# Side-chain changes in a minibinder against a Xylariales Y3-like protein

Target, a glycan binding protein Y3-like domain-containing protein from Xylariales (possibly one domain of it): MQLNALILALLPAVATVSAECHRSGINWGVHRDAALRAVDAFCSPSGISGFFNQGQKKTRCVNTGQQHVDLEVQWVGRGGLTLNDGDCQKRLKDEILACDRGGRKTTADWYFSADPNEGRC

Starting binder, 78 residues: NQQIKEVKKQIKELKKDYDKKYKDFLKAMKKLAKKGGNDPKIQEEMQDEVNIFAPQAQQFQQMLQQLQQQLQQLQQQQ

The predicted pose of the binder on its target:
Amino acid sequence: MQLNALILALLPAVATVSAECHRSGINWGVHRDAALRAVDAFCSPSGISGFFNQGQKKTRCVNTGQQHVDLEVQWVGRGGLTLNDGDCQKRLKDEILACDRGGRKTTADWYFSADPNEGRC
Amino acid sequence: NQQIKEVKKQIKELKKDYDKKYKDFLKAMKKLAKKGGNDPKIQEEMQDEVNIFAPQAQQFQQMLQQLQQQLQQLQQQQ
């Protein structure tokens, strides 16, 4: 079996875990579903979607039991740009679902992070 | 005038956004209650839903108050 071929077949799983996951913090535990619902609630123009100035970051902290979730969105491209609610939801949920300690990723100059941590807001 | 129309639009959209969040909260709570409201694990999940919704309710109250004061001021200028 052949380390050369099977190692290549395993690379997608390793890249997914190592490239986009937070190294610190805690696991979602029973609160992953609450984090997903928090994304639905906070991905609105009054929350963390909507219009962004150049470099603008929007954040929310949500208590989940004796821990919390840090949600973060930042436009790091040029000029102003609008993030619709659906893209906000999909991108943050991707990070929540992909990584047991939460994830982060920049795609097309949009930075998204969902990070479970100990303690309350 | 146009400023009054815009503030009324903002109030309408704010109420629509809050109503959706409140309905989503009630749906989540009803689902959890059906799973077993006396189970400590389910009670923890219910508390999470309250923690998600409560800040939204507070933000709605603050924003609505600000917009209503702005509307009253604009209407007094006419």

The site comprised a helical stretch of the target from H31 to F42, a strand from R60 to T64, and adjoining loops. The binder engaged it mainly through helix 2, with I52 against the target helix and E44, D48, E49, N51 and Q56 making polar contacts. All structures and changes in binding described here were predicted, not measured. Each candidate was compared with its parent, the best design up to that point.

(1) Under P55L, interaction with the target was predicted to be strongly disfavoured. P55, in binder helix 2, had no stable target contact, and the leucine variant could not be placed reliably, so the contacts did not explain the loss.

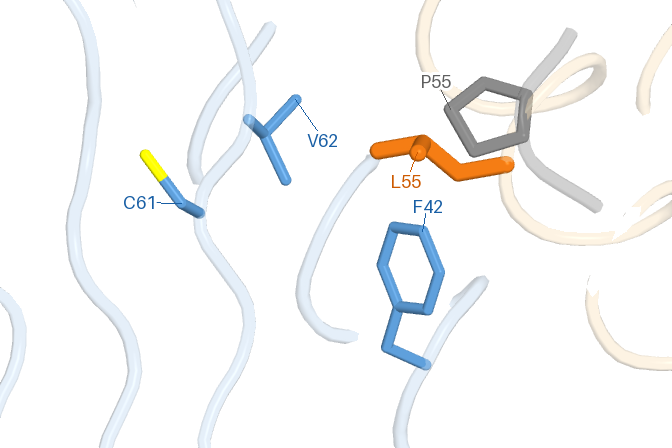
P55L near target F42, C61 and V62, with the old side chain gray, the new one orange and target residues blue. Only one of the repeated predictions is pictured each time, with dashes for its possible hydrogen bonds; the description keeps to bonds found in a majority of the models.

(2) Q56I was predicted to leave the binder better able to bind. The helix 2 glutamine had hydrogen-bonded to the backbone of target A41 and rested against F42. Isoleucine kept only the F42 contact, suggesting that nonpolar packing there outweighed the hydrogen bond. This candidate became the parent.

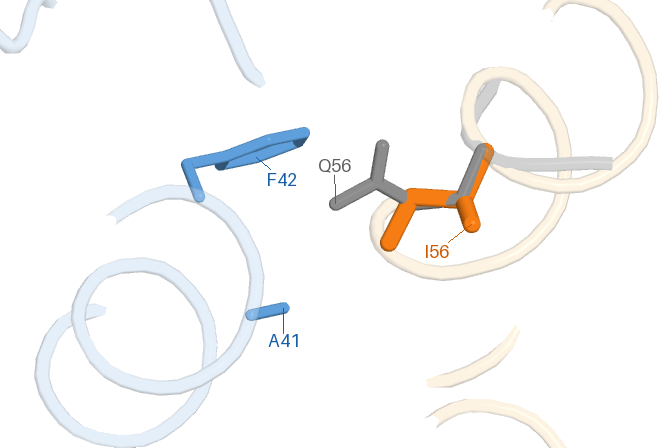
Q56I beside target A41 and F42.

(3) For E45V, binding was expected to be weaker than the parent's. Valine removed a helix 2 negative charge near target D33 and contacted V30. Elsewhere, the backbone of binder D24 gained a hydrogen bond to target R37, while binder Q59 lost one to the target S46 backbone. These mixed shifts offered no clear cause.

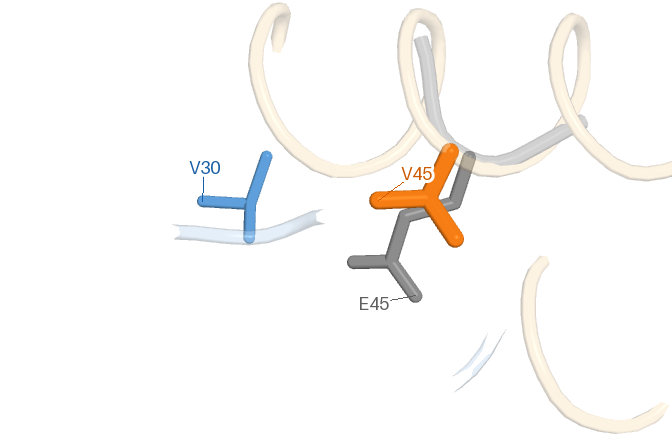
E45V beside target V30.

(4) With I52L, the modelled interaction was heavily disfavoured. I52 had sat mid-interface against target A34, R37 and A38, whereas leucine yielded no dependable binding arrangement. Since the two are isomers, the fit probably depended on where the side chain branched.

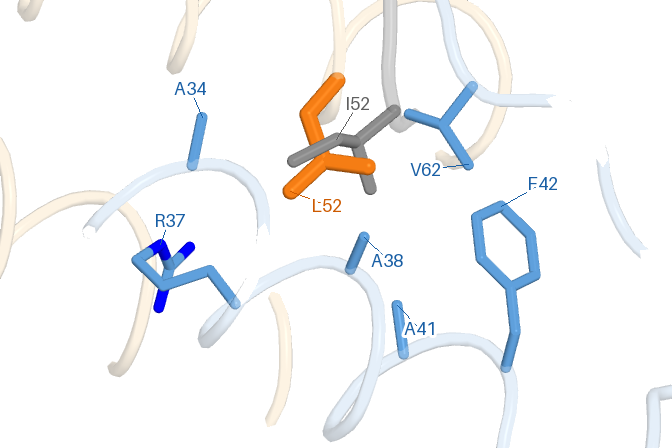
I52L among target A34, R37, A38, A41, F42 and V62.

(5) Q59D improved the binder's predicted ability to bind and was carried forward. This helix 2 position exchanged its hydrogen bond to the target S46 backbone for a marginal contact with R60, whose positive charge plausibly suited aspartate. Binder I52 also reached target V62, while binder D48 lost its bond to the target G65 backbone.

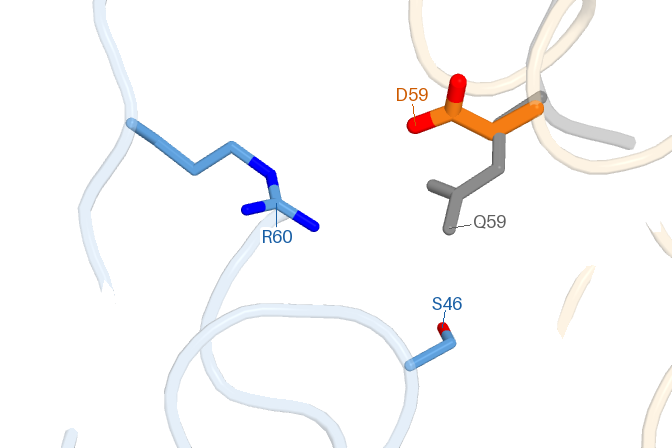
Q59D with target S46 and R60.

(6) For D59N, expected binding fell below the parent's. Asparagine, similar in size but neutral, grazed target S46 instead of R60, supporting the inference that aspartate's charge was what helped.

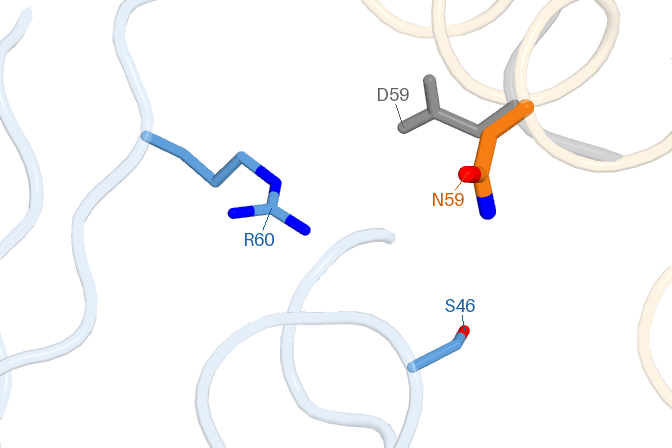
D59N with target S46 and R60.

(7) Under K21D, interaction was computed to be much less favourable. From helix 1, lysine had hydrogen-bonded to target S44 and the A41 backbone. Aspartate, shorter and unable to donate such bonds, made no lasting contact, and binder I52 lost touch with target V62.

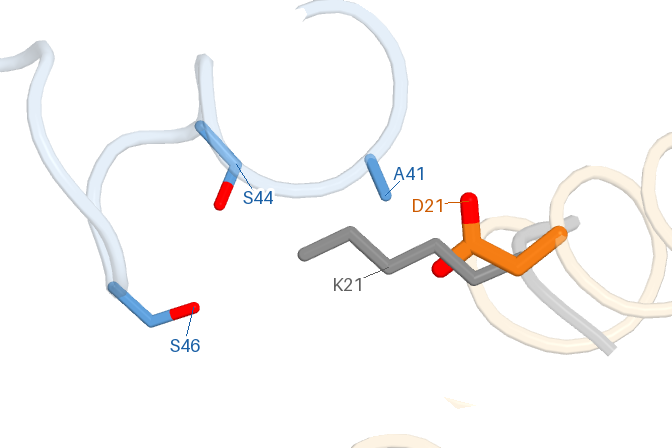
K21D near target A41, S44 and S46.

(8) E49A was predicted to leave the binder far less able to bind. E49, on helix 2, had lain against target R37 and formed a salt bridge with it. The alanine variant had no reliable placement, suggesting that this pairing helped anchor the helix.

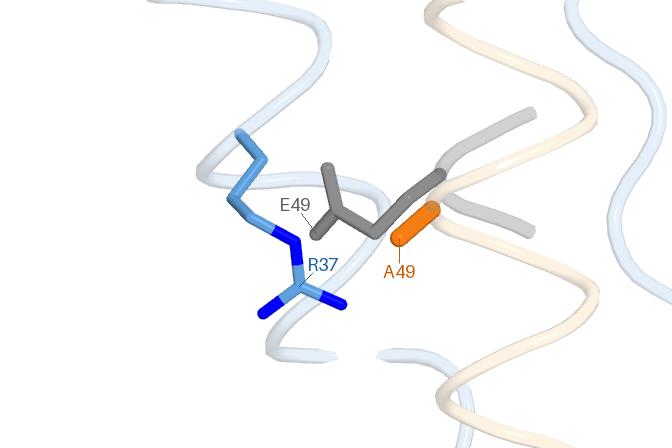
E49A beside target R37.

(9) For N51Q, binding was expected to be much weaker than the parent's. The longer helix 2 amide still touched target N63 but hydrogen-bonded to R120 instead of the N63 backbone, and binder I52 lost target V62. New contacts from binder E44 and D48, to target V30 and G65 respectively, apparently did not compensate.

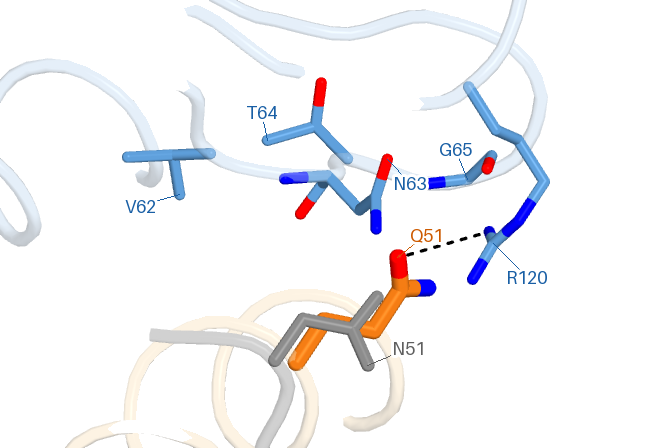
N51Q with target V62, N63, T64, G65 and R120.

(10) With E44T and E45I together, the modelled interaction was strongly disfavoured. On helix 2, threonine lost E44's hydrogen bond to target H31 and only brushed V30 and H31, while isoleucine scarcely reached R37. Binder D48 regained its bond to target G65, and binder I52 lost target V62. Neither change was tested alone.

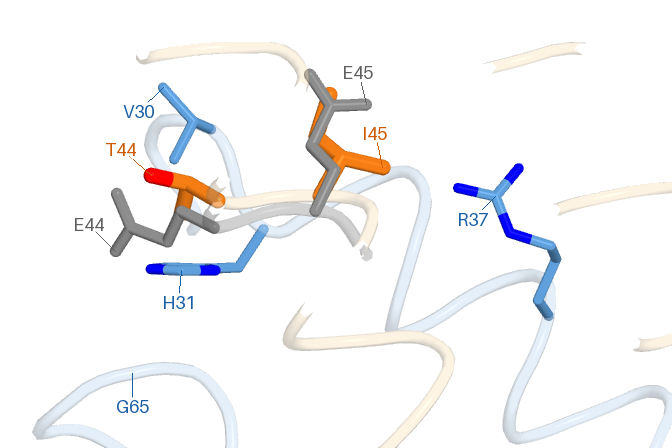
E44T and E45I with target V30, H31, R37 and G65.

(11) K21F combined with M63V greatly reduced the predicted ability to bind. In the parent, K21 had bonded to target A41 and S44, and M63, on helix 2, had rested on target S46. No trustworthy complex emerged. Losing the lysine plausibly contributed, as in candidate 7, but the two effects could not be separated.

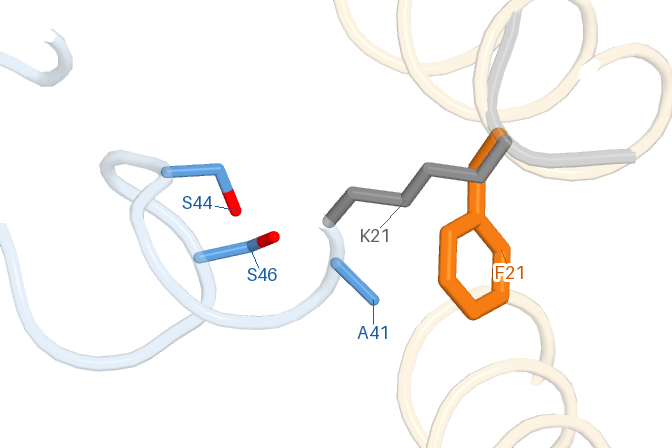
K21F, laid onto the parent's pose, near target A41, S44 and S46.

(12) For E44L, expected binding was weaker than the parent's. Leucine made only glancing contact with target V30, and the loss of glutamate's packing and hydrogen bond at target H31 was the likely cost.

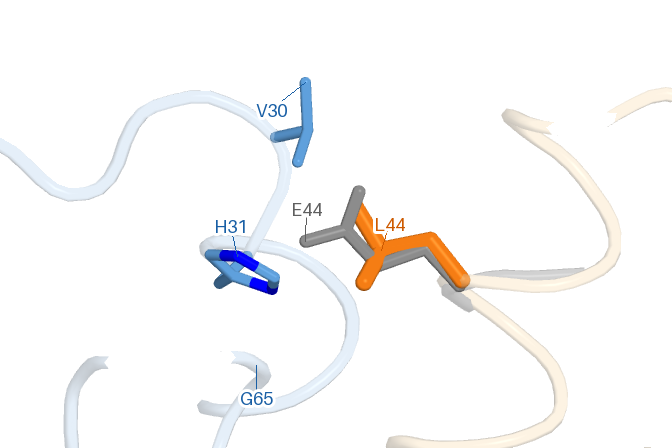
E44L with target V30, H31 and G65.

(13) Under K20R and E45M together, interaction was predicted to be favoured, and both were retained. Position 20, on helix 1, had no persistent target contact before or after. Methionine lightly touched target V30 and D33, while binder N51 lost its packing against target N63. Relief of repulsion from D33 may have helped, but E45V had also removed that charge without benefit, and neither change was isolated.

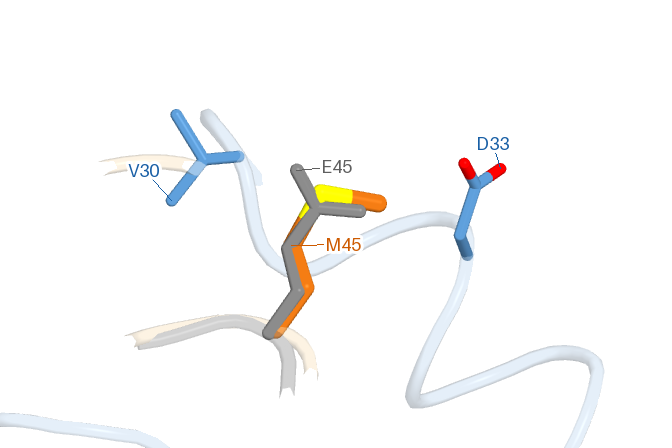
E45M beside target V30 and D33.

(14) A28R left the binder much less able to bind in the prediction. The small helix 1 alanine had fitted against target R37. Arginine kept the contact but brought two positive charges together, a probable penalty. Binder K21 also lost its bond to the target A41 backbone, although binder D48, N51 and P55 gained contacts.

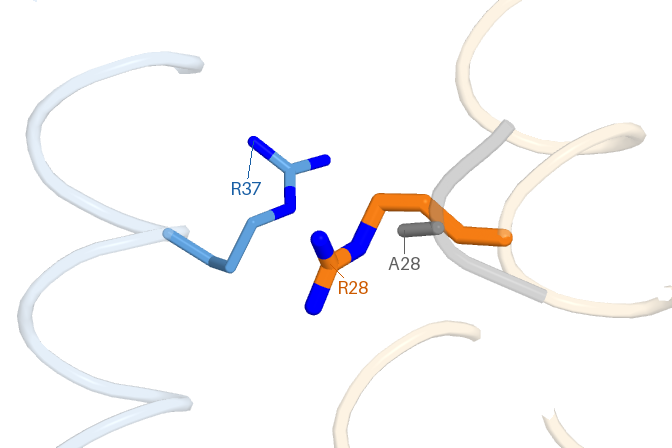
A28R beside target R37.

(15) For P55L, binding was expected to be stronger than the parent's, and the change was kept. Where proline had made no consistent contact, leucine lay against target F42 and V62, plausibly covering a hydrophobic patch between helix and strand. Binder D59 gained a salt bridge with target R60, while binder I52 gave up V62. The same change had fared far worse in candidate 1, so its value apparently depended on one or more of the changes adopted since.

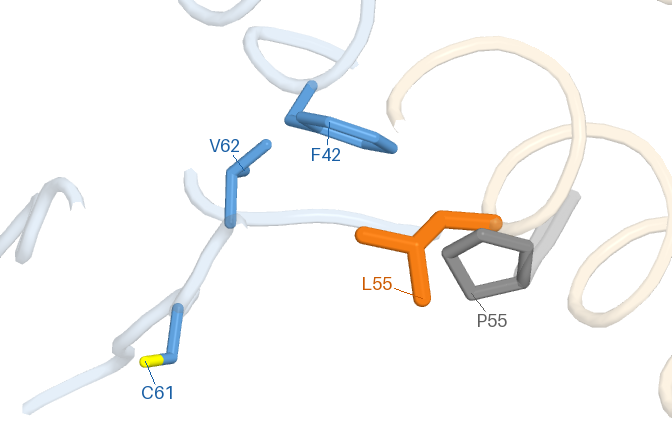
P55L with target F42, C61 and V62.

(16) With D48G, the computed interaction was sharply disfavoured. D48, on helix 2, had hydrogen-bonded to target H31 and fitted against A34 and T64. Glycine merely skimmed target N63, T64 and G65, though binder E44 gained contact with G65. The missing side chain was the likely cause, perhaps compounded by glycine's tendency to destabilise helices.

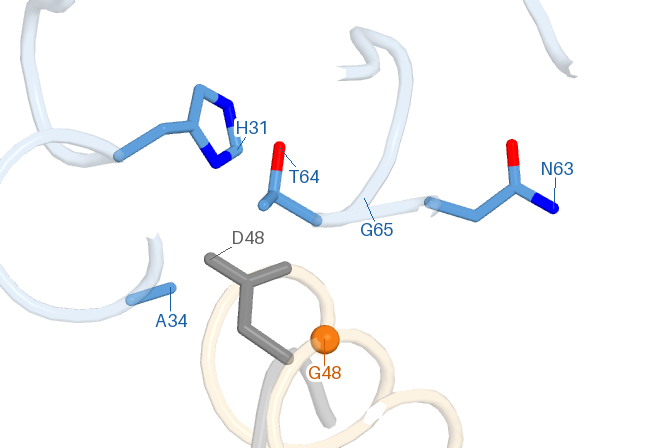
D48G with target H31, A34, N63, T64 and G65.

(17) E44Q was predicted to leave the binder far less able to bind. Glutamine lay against target V30 and H31 but lacked the hydrogen bond to H31. Its shape closely matches glutamate's, which pointed to the carboxylate as the important feature.

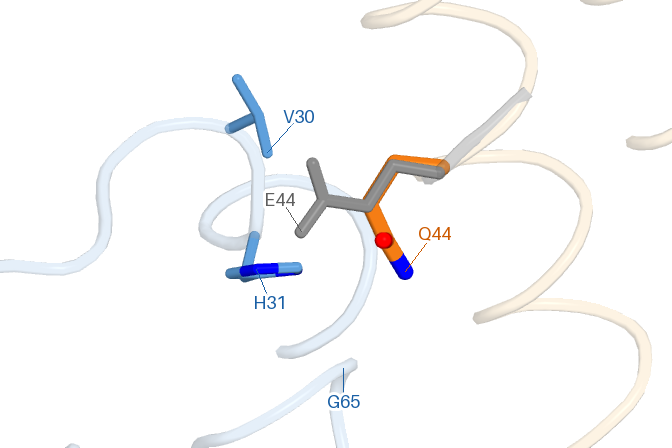
E44Q with target V30, H31 and G65.

(18) For D48Q, expected binding was far below the parent's. The variant could not be positioned with confidence. Together with D48G, this suggested that the space by target H31, A34 and T64 suited a short acidic side chain.

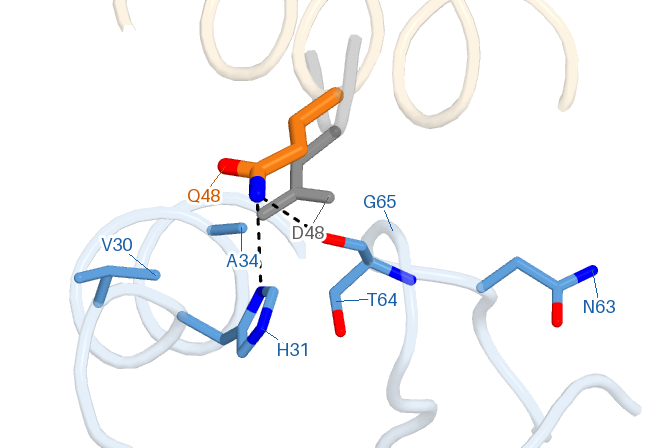
D48Q with target V30, H31, A34, N63, T64 and G65.

The best design was candidate 15, which carried K20R, E45M, P55L, Q56I and Q59D. Its interface was modelled with confidence, and its predicted binding was far better than the starting binder's.

Final binder: NQQIKEVKKQIKELKKDYDRKYKDFLKAMKKLAKKGGNDPKIQEMMQDEVNIFALIAQDFQQMLQQLQQQLQQLQQQQ

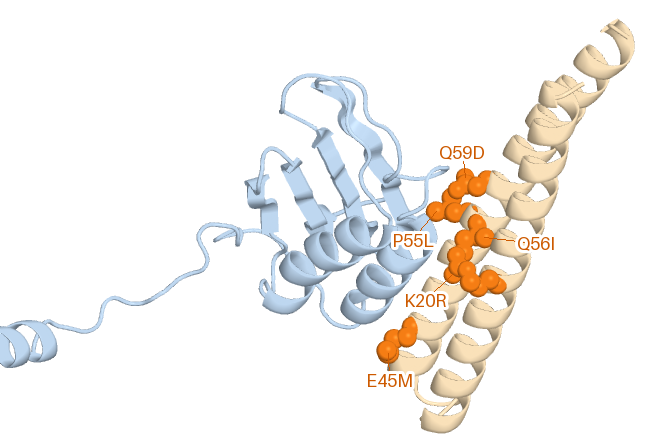
The final complex, with the target pale blue, the binder pale orange and side chains differing from the start as orange spheres.

Overall, the predictions favoured a hydrophobic centre on binder helix 2: I52 against target A34, R37, A38 and F42, I56 against A41 and F42, and L55 against F42 and V62. Shape and context both appeared to matter, since leucine could not replace I52 and helped at position 55 only in the later parent.

Around that centre, they favoured closely matched polar groups: acidic binder residues at 44 and 48 for target H31, at 49 for target R37 and at 59 for target R60, with binder N51 and K21 bonding to the backbone of target N63 and A41, respectively. Methionine at binder position 45 was supported only in combination with R20. The predictions argued against neutralising those acids, lengthening N51, replacing K21, putting valine at 45, or placing a positive charge at position 28 beside target R37.